The target is a PRC-barrel domain containing protein from Streptosporangiaceae.

Target sequence: MTNENLWNYRPDVYGGDRSLDLIGFEVQAPDGEIGPVEEESTMADDSYIVIDTGSWISDRSTLLPAGLITRVDPVERTVHVSPTREEIMEAPQFHGAEAGAPRSRERLGAYYAQRLVERAPAG

Starting antibody Fv, numbered sequentially along each chain: VH: QVQLQQSGPRLVRPSQTLSLTCAISGDSISSSGAAWSWIRQSPSRGLEWLGRTKSFVSPLNKYAVSVESRITVNPDTSRNQFTLQLNSVTPEDTALYYCARTDLRDKRSSYFDYWGQGTLVTVSS VL: QSALTQPASVSGSPGQSITISCTGTSSDIGGGKSVHWYQQHPDKAPKVLLYEDSKRPSGVSSRFSGSKSGNTASLTISGLQAEDQADYHCQSSRKRSPFVFGGGTKLTVL

Here is the predicted structure of the unmutated complex.
Amino acid sequence: MTNENLWNYRPDVYGGDRSLDLIGFEVQAPDGEIGPVEEESTMADDSYIVIDTGSWISDRSTLLPAGLITRVDPVERTVHVSPTREEIMEAPQFHGAEAGAPRSRERLGAYYAQRLVERAPAG
Amino acid sequence: QVQLQQSGPRLVRPSQTLSLTCAISGDSISSSGAAWSWIRQSPSRGLEWLGRTKSFVSPLNKYAVSVESRITVNPDTSRNQFTLQLNSVTPEDTALYYCARTDLRDKRSSYFDYWGQGTLVTVSS
Amino acid sequence: QSALTQPASVSGSPGQSITISCTGTSSDIGGGKSVHWYQQHPDKAPKVLLYEDSKRPSGVSSRFSGSKSGNTASLTISGLQAEDQADYHCQSSRKRSPFVFGGGTKLTVL
């Protein structure tokens, strides 16, 4: 069974406004900037953002499950996420058609689910 | 063994749409782990990247800021090709147009490893 | 936005060494982004000459070398030969522009 918190937006991240389009928002890790949001899925149990990580590796994109988003700031147009820059860089990477495969989602989910357990929220 | 073959009109009138096609052999546009770009060259501006398409969860397109309001790059998986559409052209868009490939499977920086033959497009009345 | 800065032309005699510069800003080369170099003979498409600052693809002579310091990358051609007469282009990247070229340098072999 997939972790529903991982592949869904947290209830409070939008302040209740689910109409907000995140495309173009800058993704912020605790330790710095990642890159802009290129694509978004809001489908139940399959919500995620695609981040342009070209600032690290030219023309690379990575997929981040929506459950890792901790805050959205519509004024600054930023999306704050719990993983560090290094954790995102080291995440499983996918190319071409494999990016959409169910097994790729399982691998990515397992990788990030471990990070959520290890970094239990500080109350 | 990868070859990029370009086609399209060589003369376009101002205000019309410039359309070019790049046909791919020796690789697949949809499953190769590559990005597919359009680049143009003029004496005054040298080489200028215009935009690219790449496969991911869905096709991802990115365009140069200078043309982003006028450009579309589309993959065509059924014909194993990709196209450039540049709207509302002016004489400033006269250039030698290339399509080119980047191999994304290299974990480091990307460069253009295969180029089409080039198409000189003139925009004039 | 702006192209990386290259000299418009460089010349040298056979056997000499020459260097072509490619200067950017903290947004690209100075920010640690890789630099790639292309050689373009007349009426031909560019061909990659060096990638990731200094790496040579298979088949490229060791006479071509690259370096990078601060905001500037350099292509050095040692033992200059007539067939080196061509245009040379550098390429890097910026945060929002994954492919940024220099203005190009015409090398003349005298």
């Amino acid at each position: 069974m997939t972790n529903e918190n991982l592949w869904n937006y947290r209830p409070d991240v939008y302040g209740g406004d689910r109409s907000l389009d995140l495309i173009g928002f800058e993704v912020q890790a605790p330790d710095g900037e990642i890159g802009p949001v290129e694509e978004e899925s809001t489908m139940a149990d399959d919500s995620y953002i695609v981040i342009d990580t070209g600032s690290w590796i030219s023309d690379r994109s990575t997929l981040l499950p929506a459950g890792l988003i901790t805050r959205v700031d519509p004024v600054e147009r930023t999306v704050h996420v719990s993983p560090t820059r290094e954790e995102i860089m080291e995440a499983p990477q996918f190319h071409g058609a494999e990016a959409g495969a169910p097994r790729s989602r399982e691998r990515l989910g397992a990788y990030y689910a471990q990070r959520l357990v290890e970094r239990a929220p500080a109350g | 063994q990868v070859q990029l073959q370009q086609s399209g009109p060589r003369l376009v009138r101002p205000s019309q749409t410039l359309s070019l096609t790049c046909a791919i052999s020796g690789d697949s546009i949809s499953s190769s782990g590559a990005a597919w770009s359009w680049i143009r060259q003029s004496p005054s501006r040298g080489l200028e990247w215009l935009g690219r398409t790449k496969s991911f969860v869905s096709p991802l397109n990115k365009y140069a800021v200078s043309v982003e309001s006028r450009i579309t790059v589309n993959p065509d998986t059924s014909r194993n090709q990709f196209t450039l559409q540049l709207n509302s052209v002016t004489p400033e868009d006269t250039a030698l147009y290339y399509c080119a490939r980047t191999d994304l499977r290299d974990k480091r920086s990307s460069y253009f490893d295969y180029w089409g033959q080039g198409t000189l497009v003139t925009v004039s009345s | 936005q702006s192209a990386l800065t290259q000299p418009a032309s460089v010349s040298g005699s056979p056997g000499q060494s020459i260097t072509i510069s490619c200067t950017g800003t903290s947004s690209d080369i100075g920010g640690g982004k890789s630099v790639h170099w292309y050689q373009q003979h007349p009426d031909k498409a560019p061909k990659v000459l060096l990638y990731e600052d200094s790496k040579r693809p298979s088949g490229v002579s060791s006479r071509f070398s690259g370096s990078k310091s601060g905001n500037t990358a350099s292509l050095t051609i040692s033992g200059l030969q007539a067939e080196d007469q061509a245009d040379y282009h550098c390429q890097s990247s910026r945060k929002r522009s994954p492919f940024v070229f220099g203005g190009g340098t015409k090398l003349t072999v005298l």

All structures and binding effects described here are computed predictions, not measurements.

Trial 1. What does VH R105G do in CDR-H3?

Prediction: It is expected to hurt. The arginine rests against target H95, while glycine, lacking a side chain, keeps no steady contact. A new hydrogen bond from VH S110 to target S58 apparently does not compensate.

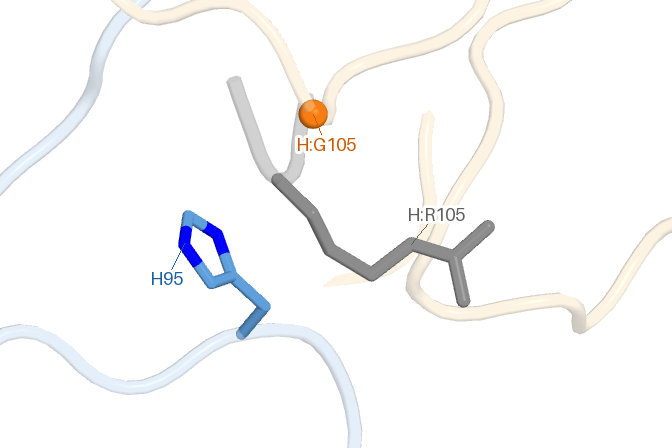
VH R105G near target H95, with the old side chain in gray, the new residue in orange and the target in blue. The close-ups each come from a single predicted structure, whose polar contacts are dashed; the discussion ignores those that don't recur across predictions.

Trial 2. How does VL R96H fare in CDR-L3?

Prediction: It underperforms in silico. The arginine forms a salt bridge with target E26 and lies against target P36. Histidine, shorter and mostly uncharged, probably cannot replace that bridge, though the variant cannot be placed reliably enough to tell.

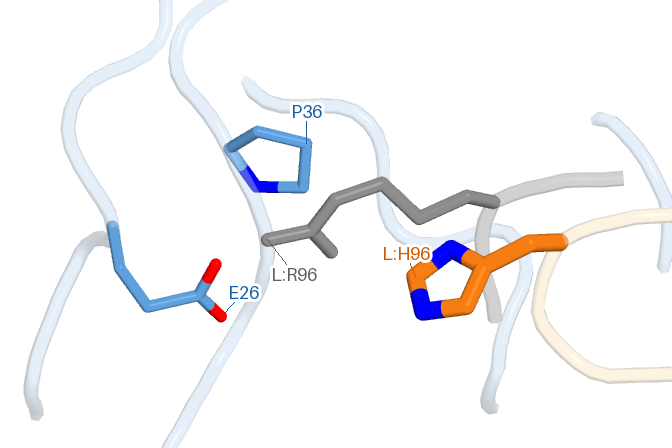
VL R96H with target E26 and P36.

Trial 3. What about VL P98S, in the same loop?

Prediction: The variant is far less likely to bind, by the model. Proline sits against target D59, and its backbone hydrogen-bonds to target S58. With serine, no trustworthy arrangement of the complex emerges. The rigid ring may hold the loop in shape for these contacts.

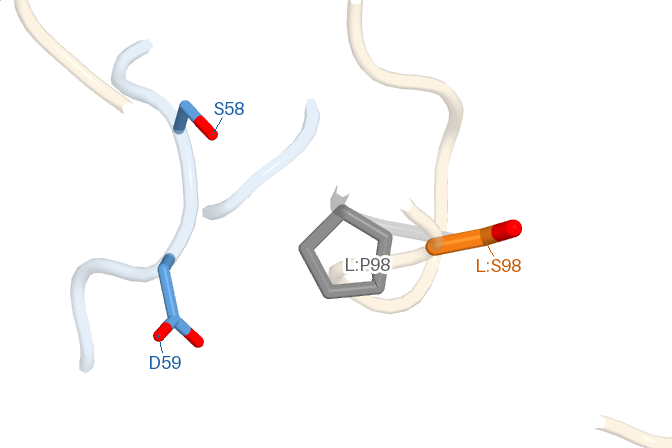
VL P98S laid onto the earlier design's pose, with target S58 and D59.

Trial 4. What follows from VH S55L in CDR-H2?

Prediction: The change is expected to help, and it joins the parent sequence. Serine simply touches target G96, whereas leucine makes a backbone-to-backbone hydrogen bond with it. Since that bond does not use the side chain, leucine may act by settling the loop. The gain comes even though VL K95 loses its salt bridge to target E26.

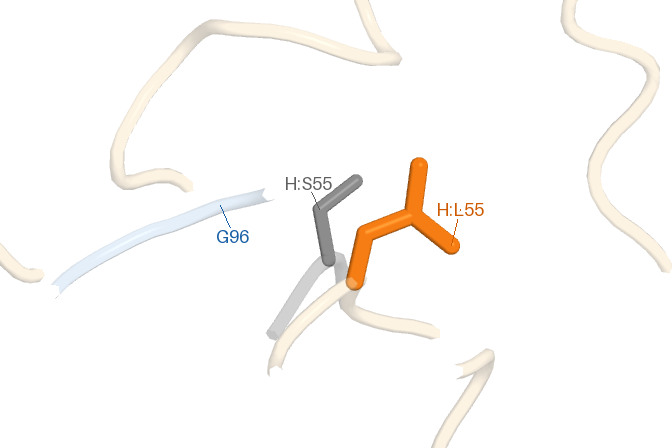
VH S55L beside target G96.

Trial 5. How does VH L60H, also in CDR-H2, compare?

Prediction: It outperforms the parent sequence in silico and is kept. Histidine preserves leucine's packing against target E38 and E39 and adds a hydrogen bond to E39, so a polar ring seems to suit this acidic patch. Nearby, VH L55 gains packing against target G96 and A97, and VH V57 against target E39.

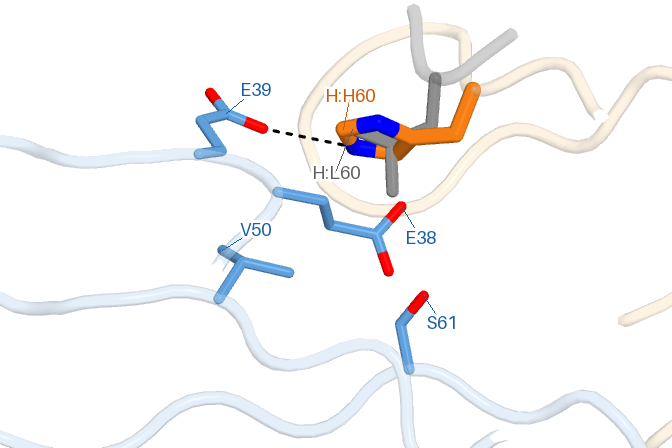
VH L60H with target E38, E39, V50 and S61.

Trial 6. What happens with VH F56Y + K107E, in CDR-H2 and CDR-H3?

Prediction: The pair is expected to hurt greatly. Phenylalanine nestles among target V50, S61, T62, L63 and A99, but tyrosine only grazes target F94 and H95. Its hydroxyl may fit poorly in that largely nonpolar site. VH 107 has only glancing contacts before and after, yet its charge reverses, so neither change can take the blame alone.

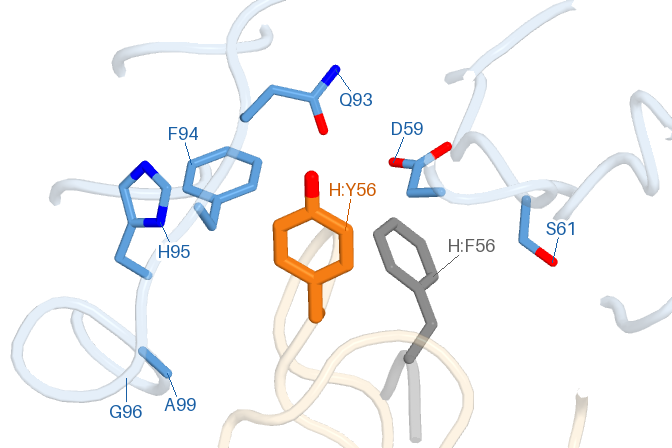
VH F56Y with target residues including S61, F94, H95 and A99.

Trial 7. What comes of VH R108D + VL F99Y, in CDR-H3 and CDR-L3?

Prediction: By the model, this variant is more likely to bind, and both changes carry forward. VL F99 hardly reaches target D59, while tyrosine presses against it and forms a hydrogen bond. VH K54 also gains a salt bridge to that aspartate. VH 108 goes from brushing target S58 to having no steady contact. The tyrosine hydroxyl is a plausible source of the gain, but neither change is tested alone.

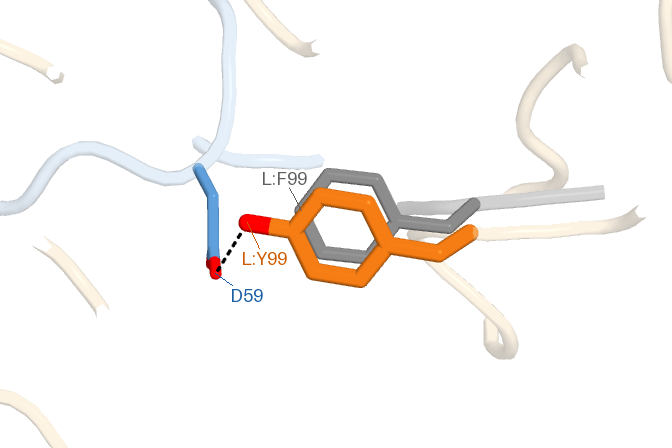
VL F99Y beside target D59.

Trial 8. What is the effect of VH V57K in CDR-H2?

Prediction: It underperforms by a wide margin in silico. Valine fits against target E39, A99 and G100 and shares a backbone hydrogen bond with target G96. Lysine trades these for packing and a hydrogen bond with target Y48. VH L55 also loses packing against target G96, and VH K62 its salt bridge to target D59. Despite the acids nearby, a compact side chain seems to fit better.

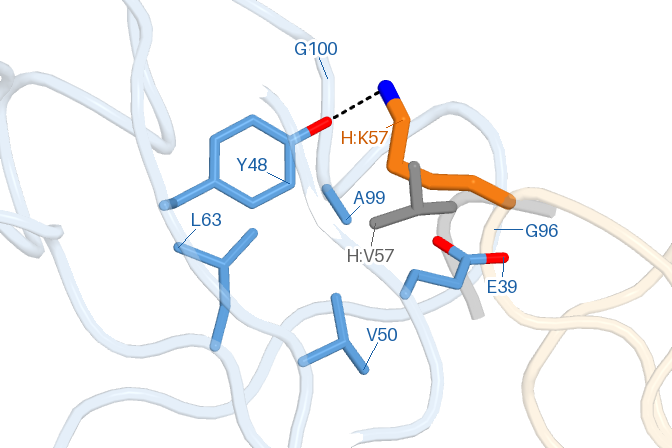
VH V57K with target residues including E39, Y48, G96, A99 and G100.

Trial 9. Where does VH S109T, in CDR-H3, lead?

Prediction: It performs about the same in silico and is not kept. Serine skims target S58, and threonine hydrogen-bonds to it through its backbone. An added bond need not bring a predicted gain.

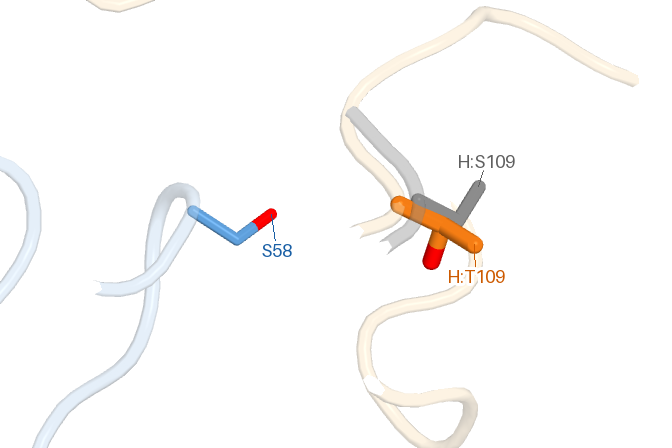
VH S109T beside target S58.

Trial 10. How does VH H60L + R105G fare across CDR-H2 and CDR-H3?

Prediction: Binding becomes much less likely, by the model. Leucine still touches target E39 but loses histidine's hydrogen bond to it and the packing against target E38. Glycine gives up arginine's backbone bond to target R60 and its packing against target H95. VH L55 and V57 lose contacts too. Both changes probably contribute, given trials 1 and 5.

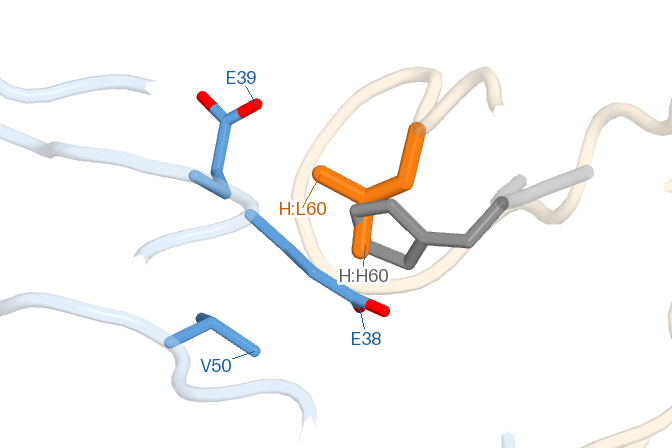
VH H60L with target E38, E39 and V50.

Trial 11. What about VH S32R + F56P, in CDR-H1 and CDR-H2?

Prediction: Together they are expected to hurt badly. Serine only brushes target H95 and G96, whereas phenylalanine fills the site around target V50, L63 and A99. The variant's placement is too uncertain to show new contacts. Proline removes the aromatic ring and constrains the backbone, a plausible cause, but the arginine may also matter.

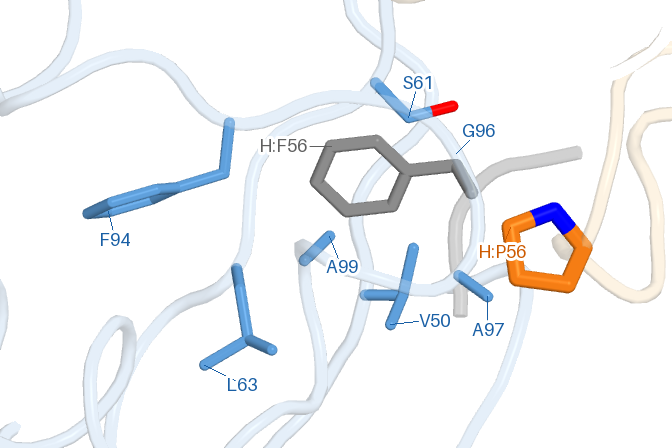
VH F56P laid onto the earlier design's pose, with target residues including V50, S61, L63 and A99.

Trial 12. What does VH K107D do in CDR-H3?

Prediction: In silico, it underperforms heavily. Lysine lightly touches target I57, S58 and R60, and aspartate only S58, while VH R105 loses its backbone bond to target R60. Such faint direct contacts hardly explain so large an effect. The change may reshape the loop, or add negative charge where this acidic target tolerates it poorly.

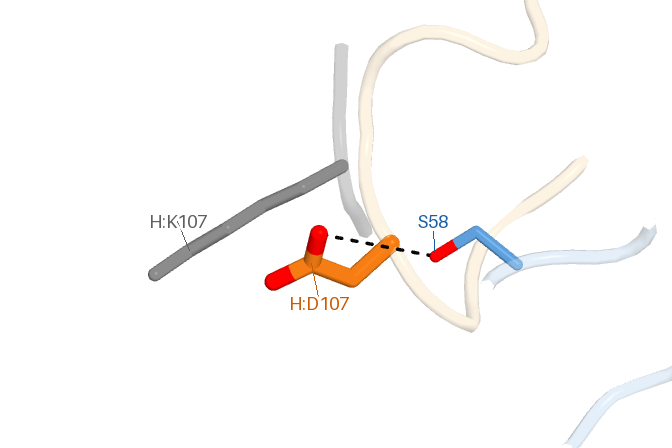
VH K107D near target S58, with the old binder laid onto the new pose.

Trial 13. How does VL R94N, in CDR-L3, compare?

Prediction: It is expected to make little difference, and the parent sequence stands. Neither residue holds a steady contact with the target. Elsewhere, VH K107 gains packing against target R60, while VH D106 loses its backbone bond to that arginine and VH K62 its salt bridge to target D59.

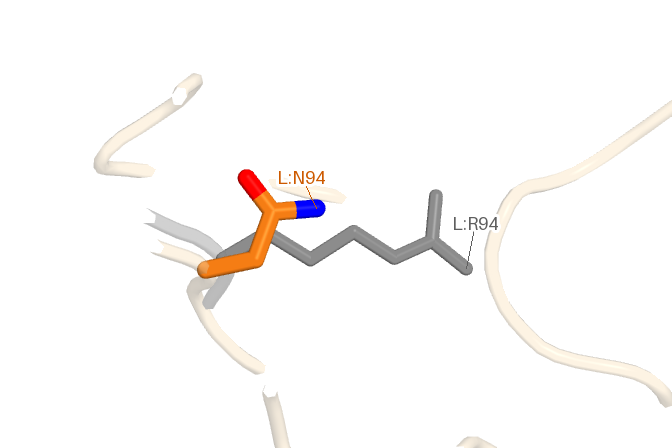
VL R94N, with no target residue close enough to draw.

Trial 14. What happens with VL S97N, further along that loop?

Prediction: The variant is about as likely to bind, by the model, and is not adopted. Neither serine nor asparagine engages the target steadily, which probably explains why this polar swap is tolerated.

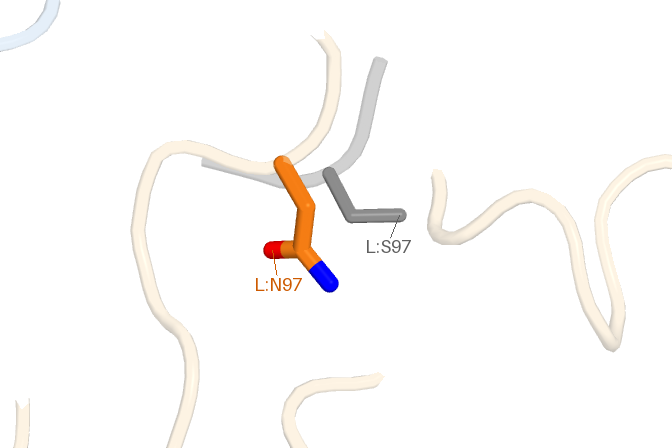
VL S97N, with no target residue near enough to show.

Trial 15. What follows from VH S32E in CDR-H1?

Prediction: It roughly matches the parent sequence in silico and is left out. Serine grazes target H95 and G96, while glutamate leans on H95 but approaches the like charge of target E98. VH F56 gains contact with target H95, and VH K54 loses its salt bridge to target D59. These gains and costs may cancel.

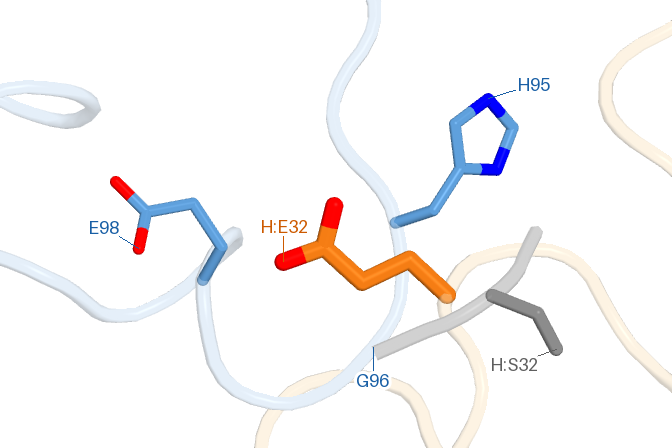
VH S32E with target H95, G96 and E98.

The best design overall carries VH S55L + L60H + R108D and VL F99Y. It far outperforms the starting antibody in silico, and its interface is predicted with moderate confidence.

Final sequence: VH: QVQLQQSGPRLVRPSQTLSLTCAISGDSISSSGAAWSWIRQSPSRGLEWLGRTKLFVSPHNKYAVSVESRITVNPDTSRNQFTLQLNSVTPEDTALYYCARTDLRDKDSSYFDYWGQGTLVTVSS VL: QSALTQPASVSGSPGQSITISCTGTSSDIGGGKSVHWYQQHPDKAPKVLLYEDSKRPSGVSSRFSGSKSGNTASLTISGLQAEDQADYHCQSSRKRSPYVFGGGTKLTVL

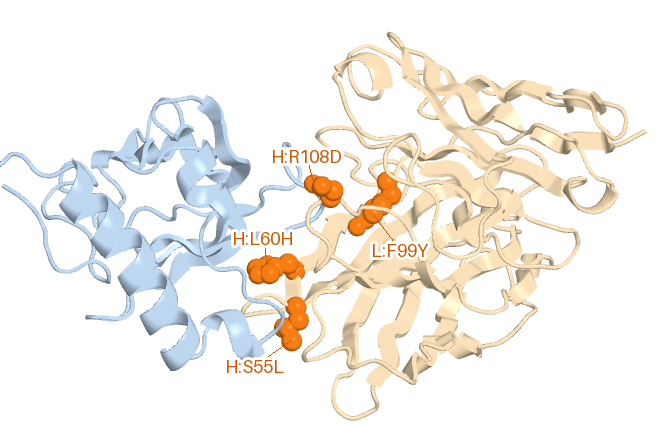
The whole final complex, with the target pale blue, the binder pale orange and the side chains that differ from the start as orange spheres.

The predictions favor a binder whose CDR-H2 matches both the nonpolar and the acidic parts of this target. That means phenylalanine at VH 56 against target V50, L63 and A99, with leucine at VH 55 and compact valine at VH 57 bonding through their backbones to target G96. Beside them, the hydrogen-bonding side chains of VH S58 and H60 meet target E39.

Around target D59, the favored partners are the positive side chains of VH R52, K54 and K62, a rigid proline at VL 98 and probably tyrosine at VL 99, which is only tested alongside VH R108D. The backbone of VH 104 to 106 holds target R60, and the long side chain of VH R105 covers target H95.

The predictions argue against lysine at VH 57, glycine at VH 105, aspartate at VH 107 and serine at VL 98. Histidine at VL 96 is also disfavored in the starting antibody, although that position is not among the final contacts. Replacing VH F56 or putting glutamate at VH 107 looks risky, on the evidence of paired changes alone. The changes tried singly at VH 32, VH 109, VL 94 and VL 97 are tolerated but bring no expected gain.